# Designing a minibinder along the strand edge of an Asp23/Gls24 protein

A tyrosine sits in the short loop joining two strands of the target, an Asp23/Gls24 family envelope stress response protein from a Syntrophomonadaceae bacterium, or possibly one domain of it. These strands and the neighboring helices form the site for a 63-residue minibinder. All structures and binding outcomes here are predictions, with no affinity measurements behind them.

Target: MNKKQPRHFASISNEYGIISISEGLVASIVGLAASECYGVVGMVSRKPGGELGELLKRDFSGRGVAVGWKEEKLYIQVFIVVSYGTRISEVANNVIRQVHYAVEKTTGLPVAKVKVFVQGVKAANH

Starting binder: DSRLLDAEITVELKGYPPRVFKFKAEYEEIQEIIKKIYSSFRSGKPPVYIPVDDGGKVKVYPE

This is the structural model for those sequences.
């Protein structure tokens, strides 16, 4: 199989060249931003077959995040566990805002959508 | 608490082959590096350096 051109996940270009940001870096930024939001206990790793994985506390490797690049915009999915006694919708909305802001501010890449999936509820000090 | 991220950025300057930069840096450092690369692209001005694991820096532009 002959591949003659590099693949670009997410890029910005001008008359001087192209800058591409890796999927892993975007996912890491997302994970950091989401995990620092009030009410978020942690991220949930993804497993083959749609099973929920382990709770990922203080894991900034990008697990629990899915990112896509379509029509020159980022589509982001974040999988979280929220703290017992919080309003789930308020936590989710704040995660959406904070993730959107952090990604655009850090990378300059436009974000089309952030979707938050609340996978469970747990006590913060367990 | 370390907030180190694994970064991978590809820079493809017109007239040069693409270069891939892999490094560990804190969030604010990554933001600054990306801003400097974009600024250099916009102006065509002097090189941007990216930190590497051995304590050195790698020049992004050939100058």
């Amino acid at each position: 199989m002959n591949k003659k051109q590099p693949r670009h996940f997410a890029s910005i270009s001008n008359e001087y060249g192209i800058i591409s940001i890796s999927e892993g870096l975007v996912a890491s930024i997302v994970g950091l931003a989401a995990s620092e939001c009030y009410g978020v206990v942690g991220m949930v790793s993804r497993k083959p077959g749609g099973e929920l994985g382990e709770l990922l506390k203080r894991d900034f490797s990008g697990r629990g995040v899915a990112v896509g690049w379509k029509e020159e915009k980022l589509y982001i999915q974040v999988f979280i566990v929220v703290s017992y006694g919080t309003r789930i919708s308020e936590v989710a909305n704040n995660v959406i805002r904070q993730v959107h802001y952090a990604v655009e501010k850090t990378t300059g890449l436009p974000v089309a959508k952030v979707k938050v999936f609340v996978q469970g509820v747990k006590a913060a000090n367990h | 608490d370390s907030r180190l991220l694994d970064a991978e950025i590809t820079v493809e300057l017109k007239g040069y082959p693409p270069r891939v930069f892999k490094f560990k840096a804190e969030y604010e450092e990554i933001q600054e590096i990306i801003k400097k690369i974009y600024s250099s692209f916009r102006s065509g001005k002097p090189p941007v350096y990216i930190p590497v694991d051995d304590g050195g820096k790698v020049k992004v532009y050939p100058e």

The binder's first strand pairs with the target backbone at Y16, I18, S20 and S22, while its helix lies across the adjacent, largely nonpolar surface. Replacements are always in the binder. Each step builds on, and is compared with, the incumbent, the best design so far.

## The helix and the paired strand

Step 1 makes A7->P/F41->A/R42->K, and predicted affinity decreases sharply. Late in the helix, F41 covers target N14, G17, I18 and I19, whereas alanine reaches only I19. P7 keeps the contact with target L25, though proline suits strands poorly, and position 42 stays peripheral. The lost cover and the proline are both plausible causes.

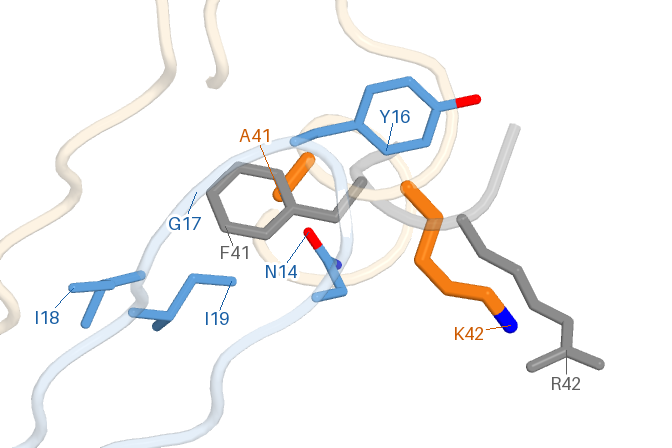
F41->A/R42->K near target N14, Y16 and I19, with old side chains gray, new ones orange and target residues blue. Each close-up shows one of several predicted models, with close polar atoms joined by dashes; only those that persist from model to model count as bonds in the text.

With D1->A/L5->F/E12->M, step 2 is less likely to bind, by the model. On the strand, F5 gains contact with target S28, L32 and F60, but M12 cannot make the glutamate's hydrogen bond to target H8. Terminal position 1 hardly engages either way. The lost bond may outweigh the added packing.

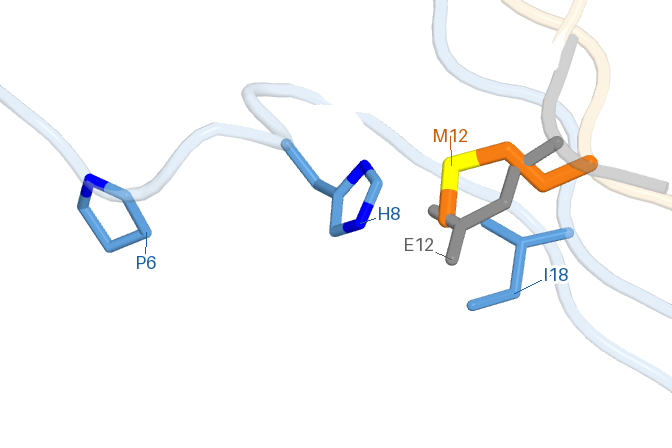
E12->M beside target H8 and I18.

Step 3, D1->Q/Y38->H, leaves predicted affinity about the same. In the helix, histidine gives up the tyrosine's contact with target I19 but still meets target I12 and hydrogen-bonds to the backbone of target T107. A smaller polar ring seems sufficient. The starting design remains the incumbent.

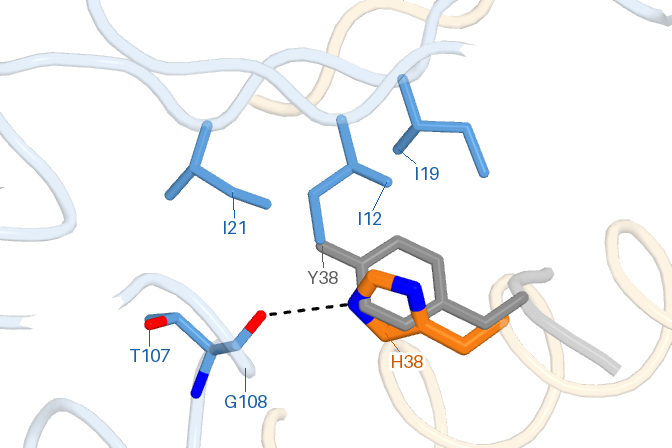
Y38->H among target I12, I19 and T107.

## The two ends of the helix

Predicted affinity increases in step 4, Y27->L/F41->L. Early in the helix, L27 loses the tyrosine's hydrogen bond to target T106 but adds target I29 to its contacts with L32 and T106. L41 trades target I18 for I12 and gains a backbone-involving hydrogen bond with target N14. Leucine may fit these nonpolar patches better than a flat ring, though neither replacement is tested alone. Both enter the incumbent.

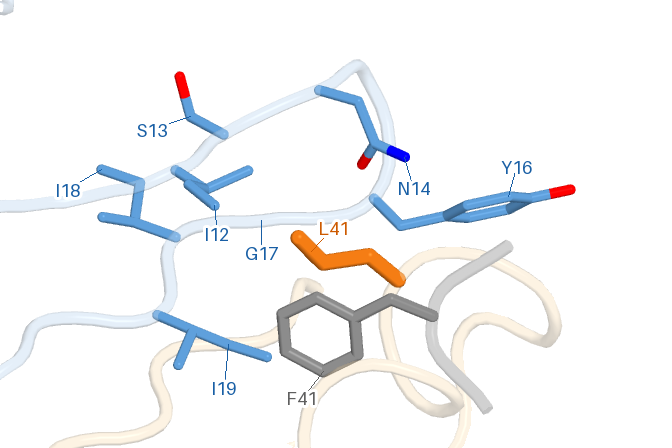
F41->L among target I12, N14, G17 and I19.

Step 5 introduces I34->H/L41->I/G44->Y and is far less likely to bind, by the model. No reliable docking emerges, so new contacts cannot be read. In the incumbent, mid-helix I34 rests against target I21, T106 and T107, and loop residue G44 only grazes target Y16. A polar ring at 34, altered branching at 41 or the loss of a flexible glycine could each contribute.

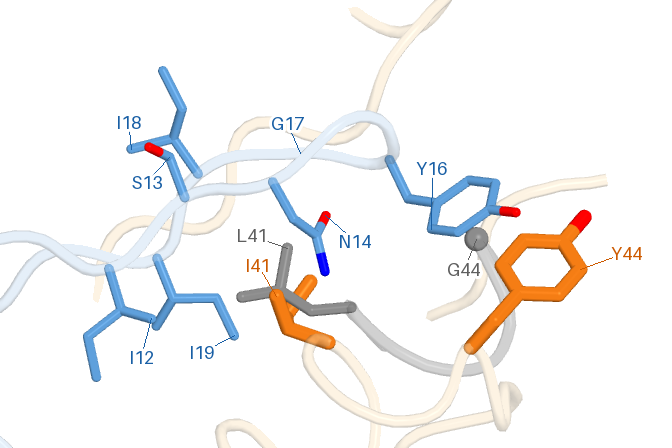
L41->I/G44->Y with target I12, N14, Y16 and I19.

## Along the strand edge

After E8->K/T10->I/L13->M in step 6, the binder is more likely to bind, by the model. Strand positions 8 and 10 keep their backbone hydrogen bonds to target S22 and S20, and M13 extends the contact with target Y16 to G17. Flexible methionine may follow this turn more closely, but such small contact changes do not settle the cause. The incumbent takes all three replacements.

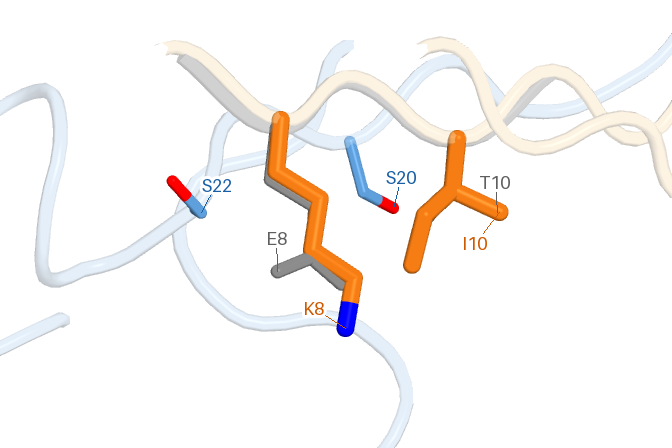
E8->K/T10->I opposite target S20 and S22.

Step 7 tries A7->Y/I10->M, and predicted affinity decreases steeply. Y7 still meets target L25, and M10 still pairs with target S20. However, binder L5 loses target I29, and binder K8 loses part of its hold on target S22. The bulky tyrosine may displace this stretch of strand.

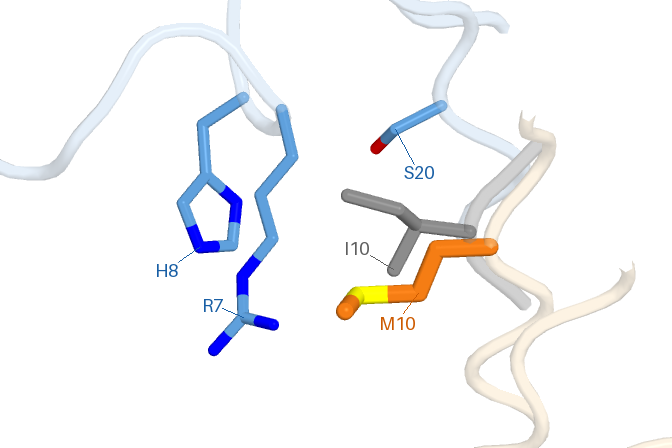
I10->M near target R7, H8 and S20.

L5->R/I37->V, step 8, decreases predicted affinity. L5 lies against target S28, I29, L32 and F60, while arginine leaves that patch and merely brushes target S61. In the helix, V37 retains the contact with target I19. A charge poorly suited to an oily surface is the likelier explanation.

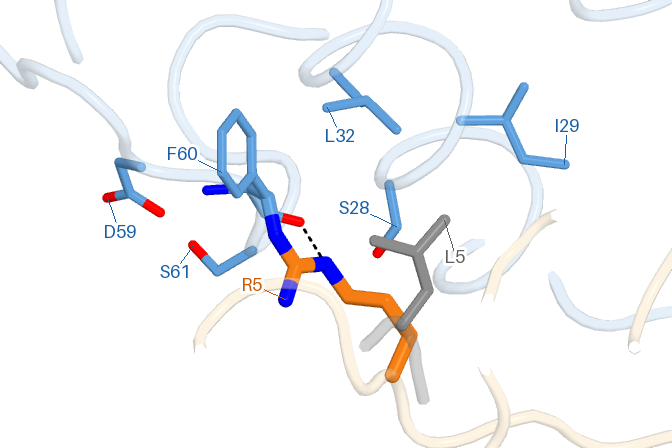
L5->R with target I29, L32, F60 and S61.

## The strand and helix together

Step 9 combines A7->E/Q31->N/L41->A and, by the model, is much less likely to bind. The complex has no dependable arrangement. The replacements put a charge where A7 meets target L25, shorten the helix side chain that reaches target K105 and T106, and remove most of the one covering target I12, N14 and I19. Alanine at 41 echoes step 1, again without being isolated.

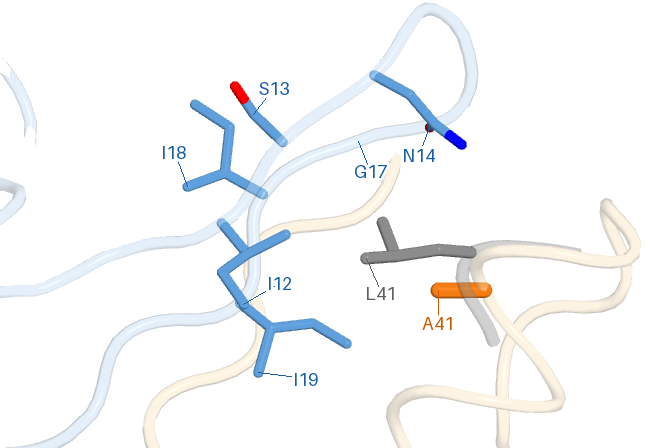
L41->A laid onto the earlier design's pose, near target I12, N14 and I19.

Predicted affinity holds roughly steady in step 10, I10->V/Q31->N, so the incumbent stays. V10 preserves the pairing with target S20 and touches target F9, while N31 keeps target T106 but loses K105. Binder E12 also loses its hydrogen bond to target H8, suggesting that this bond is not indispensable. Asparagine at 31 now looks an unlikely main cause of step 9's decrease.

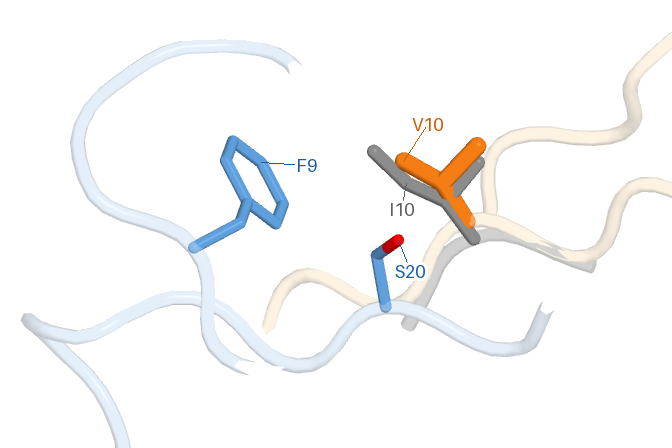
I10->V beside target F9 and S20.

For step 11, E12->H/Y38->A, the decrease in predicted affinity is large. H12 remains paired with target I18 but has no bond to target H8. A38 abandons the tyrosine's contacts with target I12 and T107, including the hydrogen bond, and scarcely reaches I19. Since histidine at 38 is tolerated in step 3, the position appears to need some bulk and a hydrogen-bond donor.

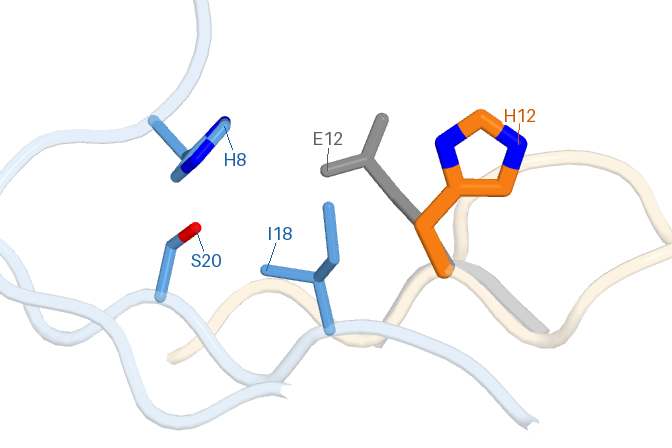
E12->H near target H8, I18 and S20.

## The strand's side chains and the rim

Step 12, D1->E/K8->T/S40->L, is less likely to bind, by the model. T8 reproduces the lysine's contacts with target S22. Position 1 and helix position 40 lose only faint contacts, with target R58 and I19 respectively. The contacts offer no clear explanation.

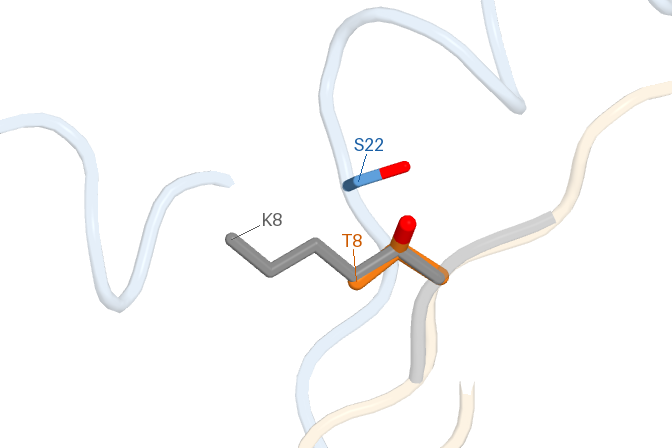
K8->T opposite target S22.

In step 13, K8->T/E12->Y/K14->M also decreases predicted affinity. T8 again holds target S22, and Y12 lies against target H8 and I18 without bonding to the histidine. In the loop after the strand, M14 keeps its backbone pairing with target Y16 but loses the lysine's packing there and its hydrogen bond to the backbone of target E15. Polar side chains may suit this rim better.

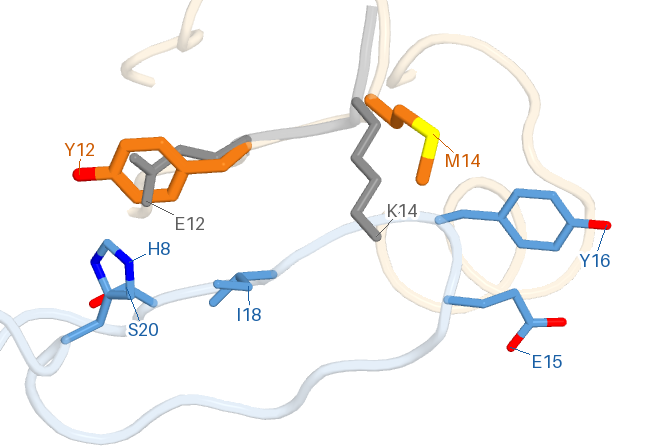
E12->Y/K14->M near target H8, E15, Y16 and I18.

E12->H/Q31->E makes step 14 less likely to bind, by the model. E31 keeps the glutamine's contacts and adds a salt bridge to target K105, while H12 again lacks the bond to target H8. A surface salt bridge competes with water and may return little. The decrease is milder than in step 11, which suggests that Y38->A accounts for part of that loss.

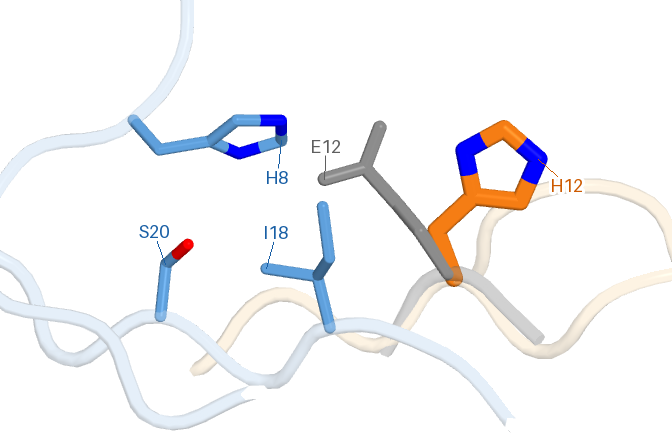
E12->H with target H8, I18 and S20.

## The middle of the helix

Step 15 brings K8->S/I34->H, and predicted affinity decreases greatly. S8 retains only backbone pairing with target S22. H34 hydrogen-bonds to the backbone of target T106 and T107 but leaves I21, while binder I30 loses target L25 and binder Y38 loses packing against T107. The polar ring may unseat the helix, which would fit step 5, although the serine could share the responsibility.

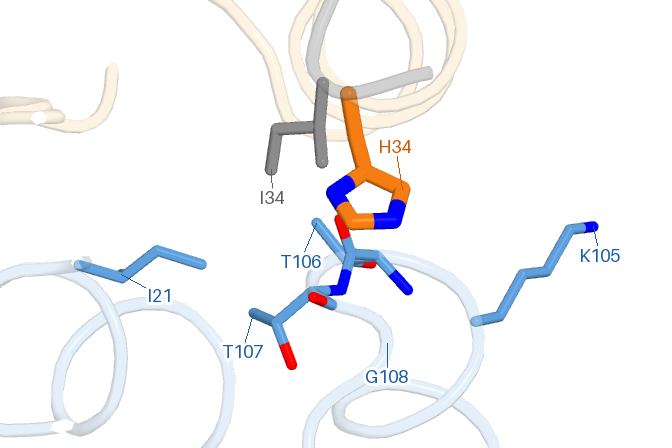
I34->H among target I21, T106 and T107.

With D6->E/I34->V in step 16, predicted affinity is essentially unchanged. Strand position 6 remains at the fringe of target L25. V34 also loses target I21 but stays against T107, so compact, nonpolar character seems to matter more at 34 than that particular contact.

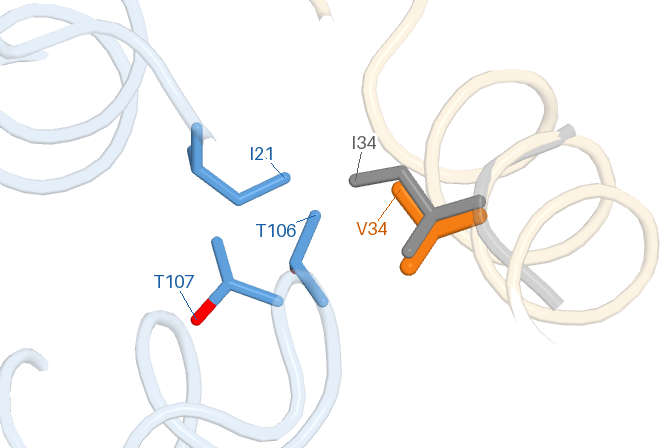
I34->V near target I21, T106 and T107.

## What the target asks of a binder

The best design overall is the incumbent from step 6, carrying E8->K/T10->I/L13->M/Y27->L/F41->L. Its modelled interface is confident, and it is far more likely to bind than the starting design, by the model.

Final binder: DSRLLDAKIIVEMKGYPPRVFKFKAELEEIQEIIKKIYSSLRSGKPPVYIPVDDGGKVKVYPE

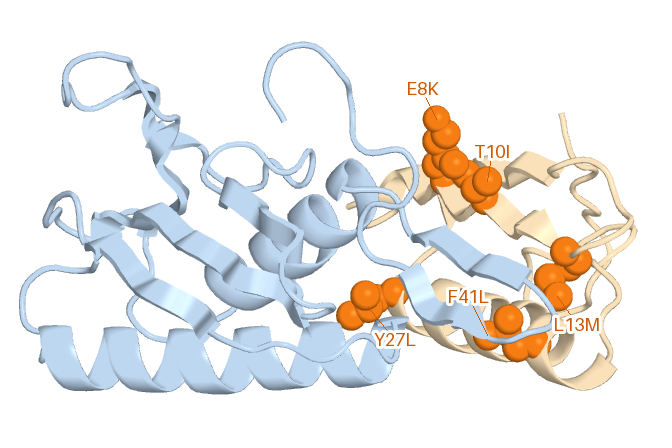
The final complex, with the target pale blue, the binder pale orange and side chains that differ from the start as orange spheres.

The predictions favor a strand whose positions 8, 10, 12 and 14 pair with target S22, S20, I18 and Y16. Its preferred side chains are leucine at 5, a small alanine at 7, lysine at 8 and 14, isoleucine or valine at 10, glutamate at 12 and methionine at 13. Binder R3 forms a salt bridge with target E36, but is never varied.

On the helix, they favor leucines at 27 and 41, a compact aliphatic residue at 34, and a hydrogen-bonding ring at 38 facing the backbone of target T107. Binder I30 and I37 complete the nonpolar face against target L25 and I19.

Because replacements come in groups, the cautions are inferences. The predictions argue against arginine at 5, proline, bulk or charge at 7, histidine at 34, alanine at 38 or 41, and giving up hydrophobic fit for extra polar bonds.